# Reading a nanobody interface with pyridoxamine 5'-phosphate oxidase

The target is pyridoxamine 5'-phosphate oxidase from Actinomycetes, possibly a single domain of it: MTIDLGGRGSAFLDFWRERHLCTLSTVRPDGTVHVVPVGVTLEPAAGLARVITRRGSRKVALVAGRGGDSLGEQAVGPHPEPMAVGDESPASSPDLSEMTSRSGMLPAPLGVPVTVCQVDGGRWSTLEGLAVVRDDPAAVAEAVRRYAERYRVPRPNPERVVLEILVTRVLGSV

The starting binder is a nanobody (VHH): QVQLVESGGGLVQAGGSLRLSCAASGSTSNILQMGWYRQAPGKQRELVAAILGNGYIKYADSVKGRFTLSRDNAKNTVYLQMNSLKPEDTAVYYCNVYAGSDYWGQGTQVTVSS

Predicted starting complex, target first:
């Protein structure tokens, strides 16, 4: 089920222990990619990566499975034009099966595919995985402890949640 | 390809129990998530309970404390123990496996009479 990350050798393990900021990539409902800088901590034996963040962020909305409005990100770009009643847009007439699917017949996934990546010169490492949002105090406390070990003690934040990422694939020079 | 075999549905009086089983076979090494969804007539299919490969389990709020999801890793099988059943739990229950794509069981009817 999980990849054995402890067996990848010291170059990989050291790179993920050194202080490097990462990018987190998530897919928006319209298929475009959301990318932001994050701190990541890796638990190699568990194949688990963690990102601390705040409940209202866009990254949390995207991982929670509904891609809703992010209170911490003012995404002001044009949304796709709504299909007005009677709009004759040629490529967008839905058939009945598409309409049924769009009415929410598809279940929300438990884990959402995400990617994190860090780069330092010629060294790079990418972790692909399935992310869930955790807000229970024990999970948040564990993520904060690991963040403090790799980076610094984060400022107190009552809105803190954690993205837990079950790593499914590793790419990289190390 | 993953093949799913579901069992355990049926008719039960309110307050009763049922245990659903879903066994996965075939290309099971890439299974990342297993679980159960349900769909009542006229309603959207909804998550009931699912387990990620690391053992994290999520339950729908409506079933917490009454349903227990468990997994037998050696058999690639998940079980849903459903206790204290209510008429509102009446639905077709679908096994789901995610292994790079979604695989769905054929569904098993659970009917809870008042």
């Amino acid at each position: 089920m999980t990849i054995d990350l402890g067996g990848r050798g010291s170059a990989f393990l050291d790179f993920w222990r050194e202080r490097h900021l990462c990018t987190l990539s998530t897919v928006r409902p319209d298929g475009t990619v959301h990318v932001v800088p994050v701190g990541v901590t890796l638990e190699p034996a568990a194949g688990l990566a963690r990102v601390i963040t705040r409940r209202g962020s866009r990254k949390v909305a995207l991982v929670a499975g509904r891609g809703g409005d992010s209170l911490g990100e003012q995404a002001v770009g044009p949304h796709p034009e709504p299909m007005a009643v009677g709009d004759e847009s040629p490529a967008s007439s839905p058939d009945l099966s598409e309409m049924t699917s769009r009415s929410g017949m598809l279940p929300a996934p438990l884990g959402v595919p995400v990617t994190v990546c860090q780069v330092d010169g010629g060294r790079w490492s990418t972790l692909e995985g399935l992310a869930v949002v955790r807000d229970d105090p024990a999970a948040v406390a564990e993520a904060v402890r690991r963040y403090a070990e790799r980076y610094r003690v984060p400022r107190p934040n009552p809105e803190r949640v954690v993205l837990e990422i079950l790593v499914t694939r590793v790419l990289g020079s190390v | 390809q993953v093949q799913l075999v579901e069992s355990g549905g049926g008719l039960v009086q309110a307050g009763g129990s049922l245990r659903l089983s879903c066994a996965a076979s075939g290309s099971t090494s890439n299974i990342l998530q297993m679980g159960w969804y349900r769909q009542a007539p006229g309603k959207q299919r909804e998550l009931v309970a699912a387990i990620l490969g690391n053992g994290y389990i999520k339950y729908a709020d409506s079933v917490k404390g009454r349903f227990t999801l468990s997994r037998d890793n050696a058999k690639n099988t998940v079980y849903l123990q459903m206790n204290s059943l209510k008429p509102e739990d009446t639905a077709v229950y679908y096994c789901n496996v995610y292994a790079g794509s979604d695989y769905w069981g054929q569904g098993t009817q659970v009917t809870v009479s008042s």

The site combines a patch of target strands, bearing L130, V132, R134, L166 and T168, with a target loop running from P107 to G111. The binder initially covers the strands with parts of all three CDRs, and meets the loop with CDR1, CDR2 and framework side chains.

Every structure and binding outcome here is predicted by computation rather than measured. Residues are numbered sequentially along each chain, not by an antibody scheme. Mutations are always in the binder, and each variant is built on, and compared with, the best design so far.

## CDR1 and CDR2 across the site

Problem: Does the Y56E variant, in CDR2, represent an improvement in predicted binding?

Solution: No, a regression. Binder Y56 lies against target V132 and R134, and with glutamate the complex can no longer be modelled reliably. A negative charge beside arginine looks attractive, but the ring's broad surface probably matters more.

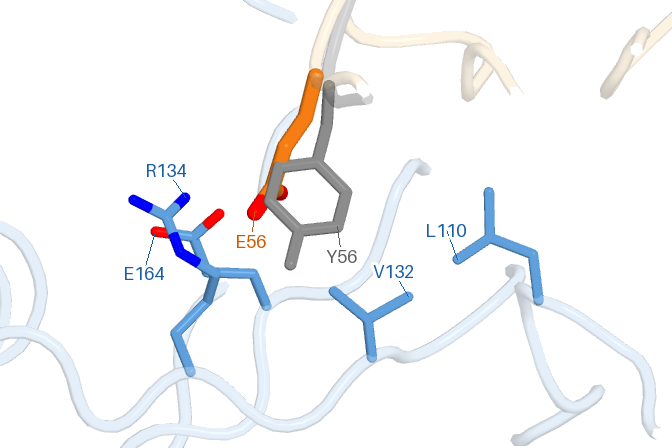
Y56E overlaid on the earlier pose near target V132, R134 and E164, with the old side chain gray, the new one orange and target residues blue. Throughout, dashed lines are the polar contacts of just the one model drawn; a bond that most other predictions lack is treated as absent in the text.

Problem: How would modelled binding shift if the binder took on L32N in CDR1 and Y56F in CDR2?

Solution: It would likely weaken. Binder L32 touches target L130 and T168, and asparagine offers them less nonpolar surface. Phenylalanine keeps the ring that faces target V132 and R134 but drops its hydroxyl. No dependable pose emerges, and either mutation could be responsible.

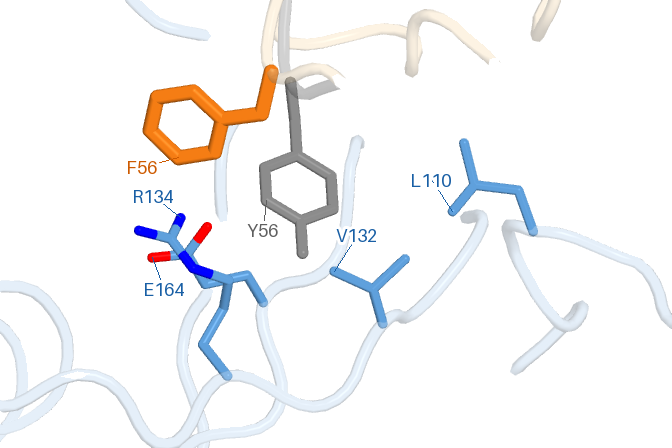
Y56F on the earlier pose, beside target V132 and R134.

Problem: Are Q33Y in CDR1 and N54G in CDR2 tolerated without loss of predicted affinity?

Solution: No, predicted affinity is lost. Binder Q33 touches target L110 and hydrogen-bonds to the backbone of target G111, while binder N54 rests against target L166. Tyrosine may be unable to reproduce that bond, and glycine has no side chain to offer. The variant's placement is uncertain.

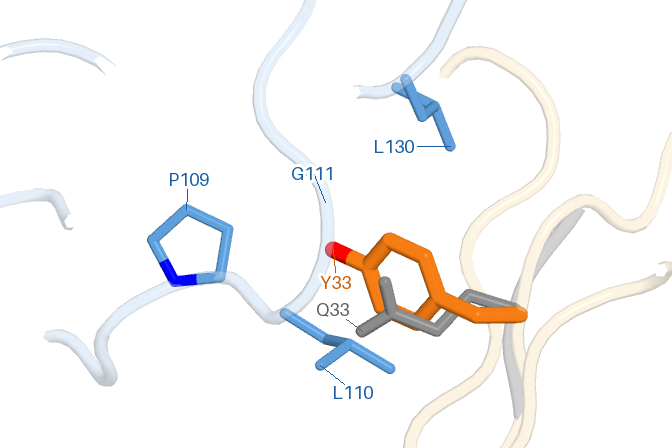
Q33Y superimposed on the earlier pose, near target L110 and G111.

Problem: Do N54V and K58V, both in CDR2, improve predicted binding?

Solution: No, they set it back, and no trustworthy complex results. Binder N54 meets target L166, and binder K58 meets target L110. Valine might seem a natural partner for leucine, but it branches close to the backbone and lacks lysine's reach. Which mutation hurts is unresolved.

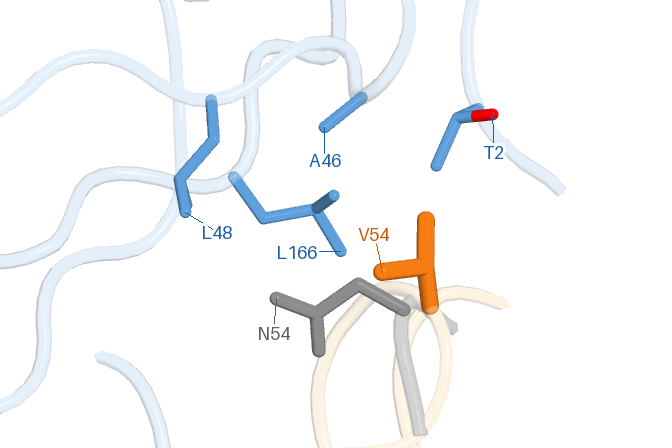
N54V on the earlier pose, with target L48 and L166.

Problem: How would modelled binding shift with L32Y in CDR1 and D102N in CDR3?

Solution: It would probably strengthen greatly. Where binder L32 touches target L130 and T168, Y32 spreads across target M1, I3, L166 and T168. Binder D102 has no consistent partner, whereas neutral N102 sits against target P109. New hydrogen bonds also join the backbones of binder I31 and target M1, and binder Y37 to the backbone of target L110.

The larger ring plausibly draws the target's N-terminus into the interface, though the credit cannot be divided between the mutations. Both are carried forward in the best design so far.

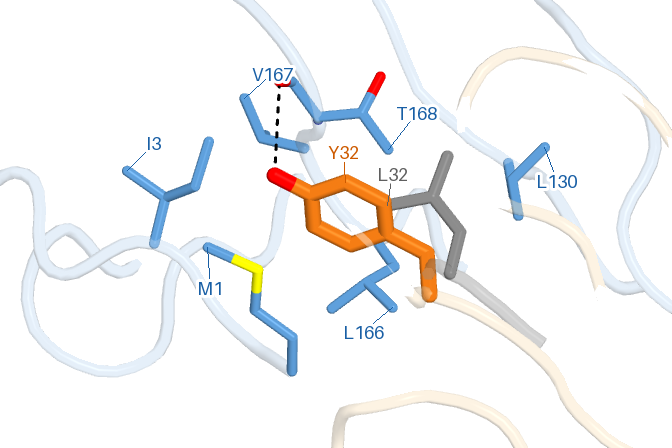
L32Y, with the old binder laid onto the new pose, among target M1, I3, L166 and T168.

## Around target L110, V132 and L166

Problem: Is G53P, in CDR2, tolerated without loss of predicted affinity?

Solution: No, predicted affinity falls sharply. Binder G53 only grazes target M1, T2 and L166, so lost contacts hardly explain why the pose becomes unreliable. Proline restricts the backbone and removes its amide hydrogen, which may distort the loop carrying binder L52, N54 and Y56.

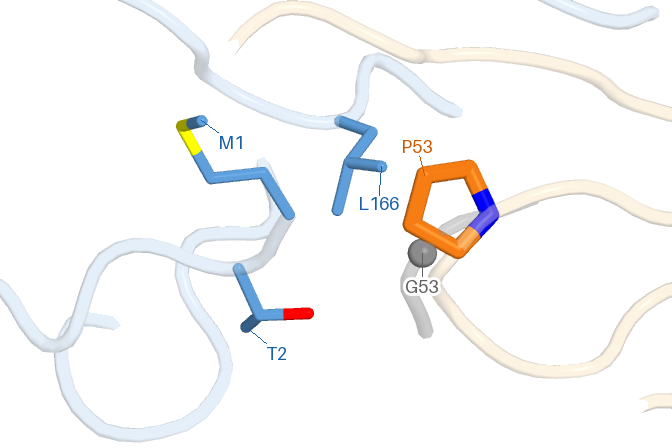
G53P beside target M1, T2 and L166.

Problem: Does pairing Q33Y in CDR1 with L52W in CDR2 improve predicted binding?

Solution: No, it is a large regression. Binder Q33 still touches target L110 and bonds to the G111 backbone, and binder L52 now contacts target L110 and V132. Bulky rings may crowd this meeting of loop and strand, but the variant yields no credible arrangement to inspect.

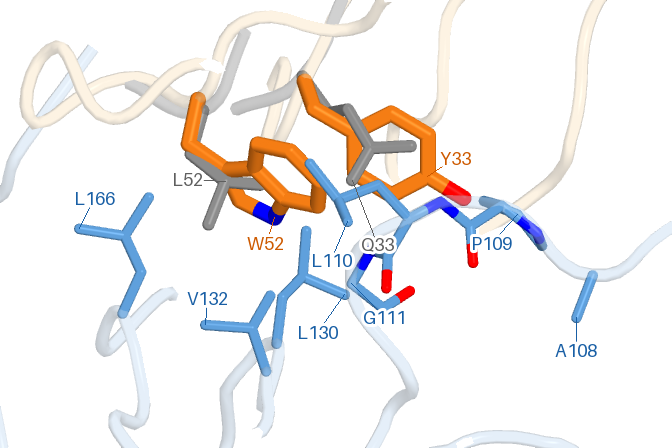
L52W and Q33Y overlaid on the earlier pose, near target L110, G111 and V132.

Problem: How would modelled binding shift if CDR3 took on Y98N?

Solution: It would likely weaken a great deal. Binder Y98 covers target L130, and with asparagine the binder finds no settled position. A short polar amide is probably a poor substitute for an aromatic face against leucine.

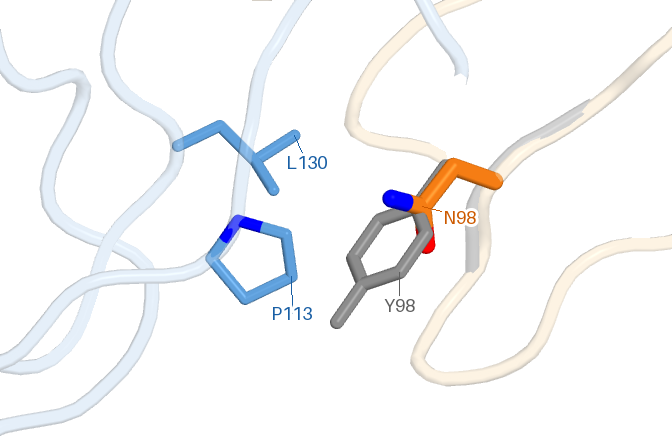
Y98N on the earlier pose, beside target P113 and L130.

Problem: Is K58R, in CDR2, tolerated without loss of predicted affinity?

Solution: Yes, and predicted affinity even improves substantially. Like lysine, binder R58 lies against target L110, but it also hydrogen-bonds to the backbone of target V133. The charge is unchanged, so arginine's longer reach and extra hydrogen-bond donors are the likely advantage.

The contacts with the target loop rearrange too. Binder N96 gains target P109, binder Q33 leaves target L110, and binder Y37 gives up both target P107 and its bond to the A108 backbone. K58R joins L32Y and D102N in the best design so far.

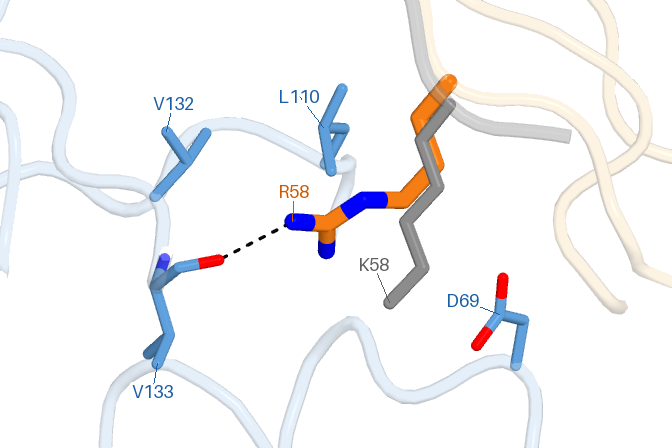
K58R with target L110, V132 and V133.

Problem: Does the variant with Y32K in CDR1 and R58K in CDR2 improve predicted binding?

Solution: No, it falls far behind, with no reliable pose. Binder Y32 covers target M1, I3, L166 and T168, and in the best design so far also bonds to the T168 backbone. Lysine brings charge to that largely nonpolar patch, while R58K undoes the mutation that reaches the target V133 backbone. Both probably contribute.

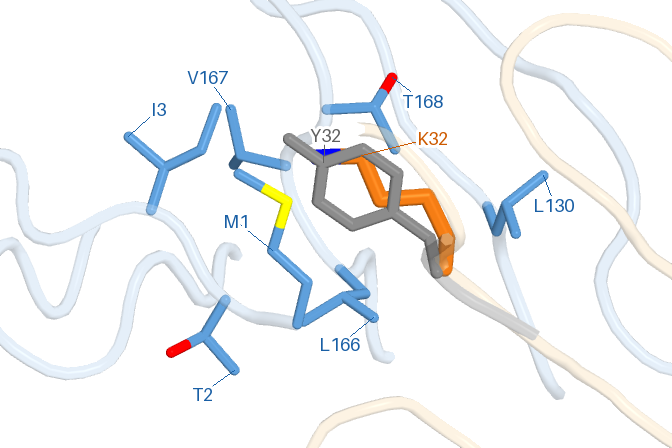
Y32K superimposed on the earlier pose, among target M1, I3, L166 and T168.

Problem: How would modelled binding shift with L52W alone in CDR2?

Solution: It would likely weaken severely. Binder L52 at this point touches target V132, and tryptophan leaves the complex without a convincing structure. The mutation is therefore damaging even without Q33Y. Both side chains are hydrophobic, so size or shape is the likelier obstacle.

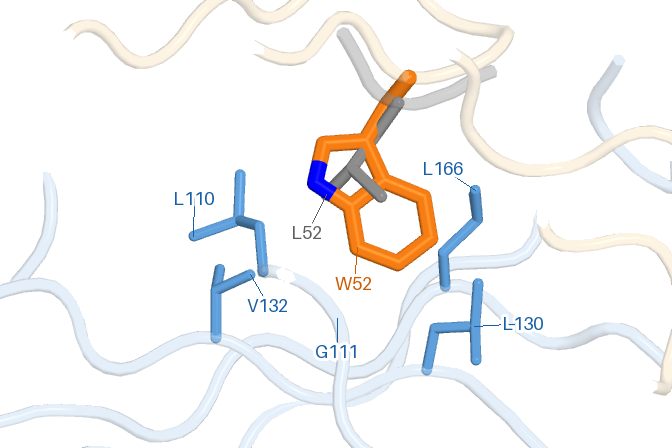
L52W on the earlier pose, near target L110, V132 and L166.

## The target's N-terminus and neighbouring strands

Problem: Are Y32F in CDR1 and G53T in CDR2 tolerated without loss of predicted affinity?

Solution: No, predicted affinity drops, although a pose survives. Binder F32 keeps target L166 and T168 but loses M1, I3 and the T168 backbone bond, which presumably needs tyrosine's hydroxyl. Binder T53 presses against target M1, which glycine only brushes.

Elsewhere, binder I31 loses its backbone bond to target M1, and binder L52 leaves target V132. New contacts from binder Q33 to target L110 and from binder Y98 to target P113 apparently do not compensate. Either mutation could drive this rearrangement.

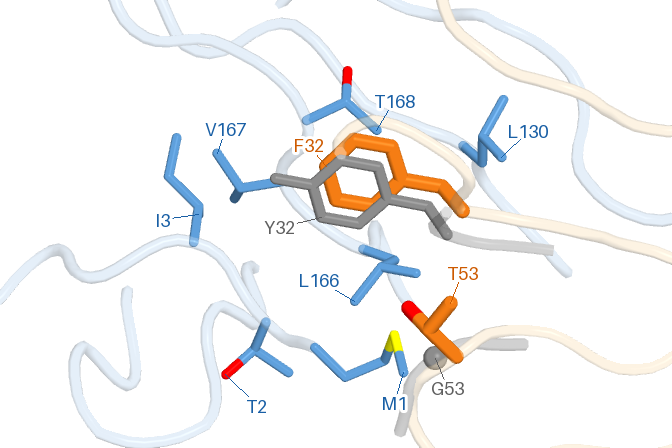
Y32F and G53T near target M1, I3, L166 and T168.

Problem: Do N54K in CDR2 and Y98L in CDR3 improve predicted binding?

Solution: No, they are a major step back, and the binder cannot be placed with certainty. Lysine puts a long, charged chain where binder N54 meets target L166. Leucine keeps binder position 98 hydrophobic but removes the ring that covers target L130. The pair does not reveal which matters more.

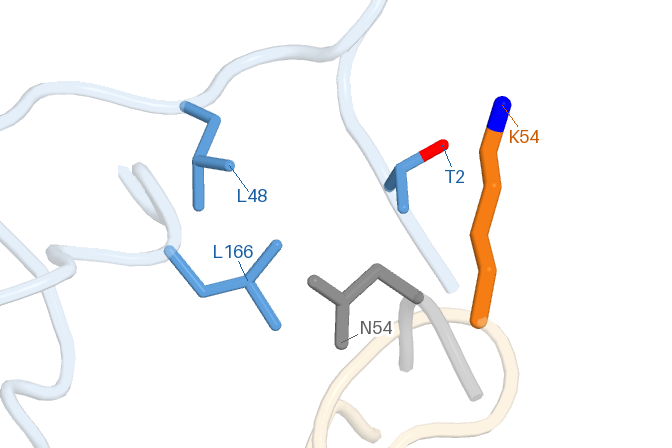
N54K overlaid on the earlier pose, beside target T2, L48 and L166.

Problem: How would modelled binding shift if CDR1 took on Y32S?

Solution: It would likely weaken greatly, with no dependable complex. Serine retains a hydroxyl but is probably too short to span target M1, I3, L166 and T168, or to bond to the T168 backbone as tyrosine does. This single mutation suggests that the hydroxyl is of little use without the ring.

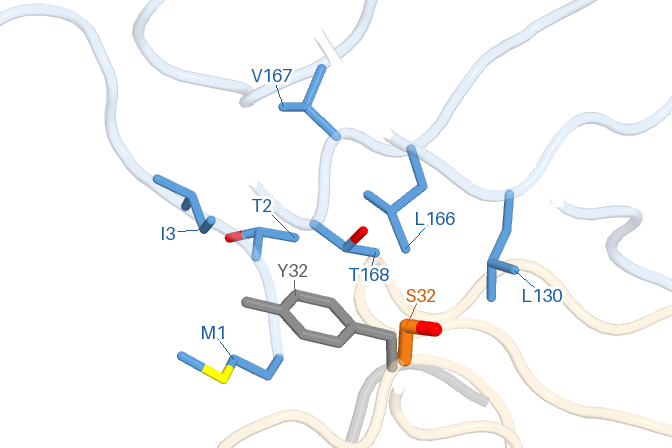
Y32S on the earlier pose, among target M1, I3, L166 and T168.

Problem: Are N30I and I31N, both in CDR1, tolerated without loss of predicted affinity?

Solution: No, much predicted affinity is lost, and the pose becomes doubtful. Binder N30 only skims target M1, and binder I31 bonds to it backbone to backbone, which asparagine could also do. The contacts thus offer no direct explanation, though swapping polar and nonpolar side chains may reshape CDR1.

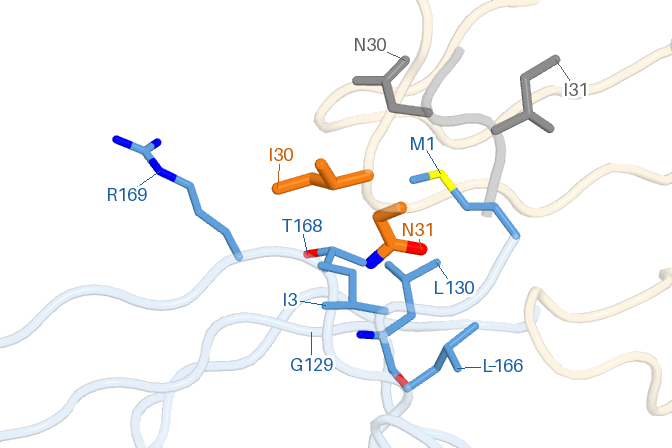
N30I and I31N superimposed on the earlier pose, near target M1, I3 and T168.

Problem: Does combining Y32I in CDR1 with Y56P in CDR2 improve predicted binding?

Solution: No, it is a steep regression without a credible pose. One binder tyrosine covers target M1, I3, L166 and T168, and the other target V132 and R134. Both replacements are nonpolar but much smaller, and proline also constrains the backbone. Losing either ring might be enough.

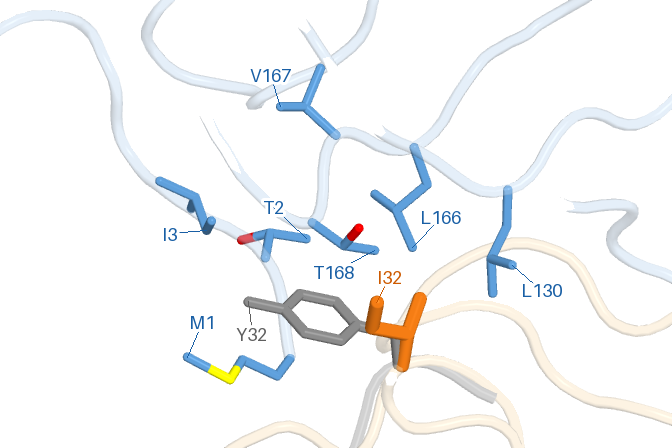
Y32I on the earlier pose, with target M1, I3, L166 and T168.

Problem: How would modelled binding shift with N30S in CDR1?

Solution: It would likely weaken. Binder S30 makes only glancing contact with target M1, just as asparagine does. Elsewhere, binder N96 loses its contact with target P109, but nothing at the mutated position explains that change.

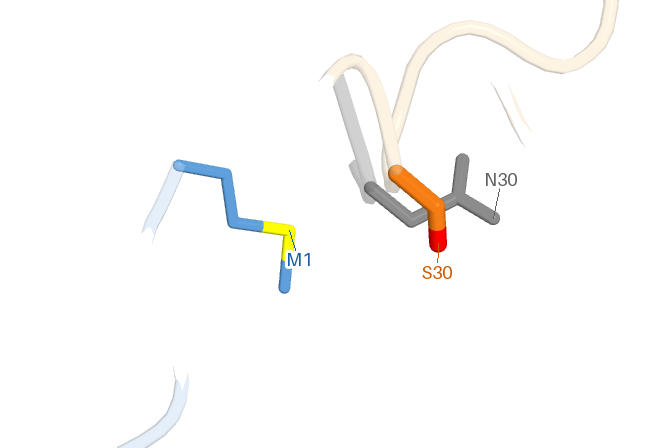
N30S beside target M1.

Problem: Are L52N and R58S, both in CDR2, tolerated without loss of predicted affinity?

Solution: No, the predicted loss is large, and no reliable complex forms. Asparagine replaces the hydrophobic side chain facing target V132. Serine is probably too short both to cover target L110 and to reach the V133 backbone. The separate costs are unknown.

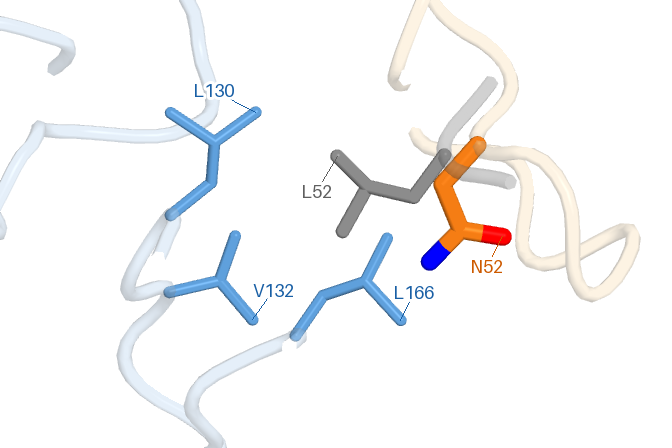
L52N overlaid on the earlier pose, near target L130, V132 and L166.

## The interface as a whole

The best design overall carries L32Y, K58R and D102N. It is predicted to bind far better than the starting nanobody, and its interface is modelled with confidence.

Its sequence is: QVQLVESGGGLVQAGGSLRLSCAASGSTSNIYQMGWYRQAPGKQRELVAAILGNGYIRYADSVKGRFTLSRDNAKNTVYLQMNSLKPEDTAVYYCNVYAGSNYWGQGTQVTVSS

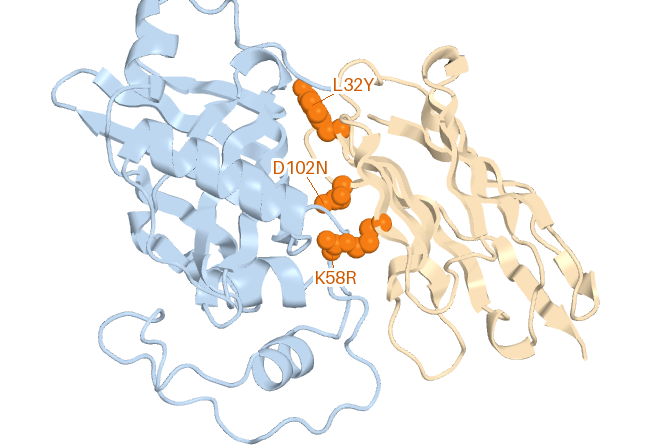
The whole final complex, with the target pale blue, the binder pale orange and side chains that differ from the start shown as orange spheres.

The predictions favor side chains that cover this target's nonpolar surface, together with hydrogen bonds to its backbone. Binder Y32 does both, spanning target M1, I3, L166 and T168, and so does binder R58, lying along target L110 and bonding to V133. Binder I31, Q33 and Y37 add bonds to the backbones of target M1, G111 and L110, respectively.

Over the target strands, the models prefer tyrosine at binder positions 56 and 98, facing V132 and R134 and facing L130, and a medium-sized hydrophobic residue at 52, facing V132. Binder N54 meets target L166, though its replacements are only tested in pairs. Along the target loop, binder Y37, N96, N102 and W104 gather around P109, while binder R45 meets P107 and binder A50 meets L110.

The predictions argue against small or charged replacements for the binder's contacting tyrosines, tryptophan at 52, proline at 53 and lysine in place of R58. They also favor keeping binder N30, even though it hardly meets the target.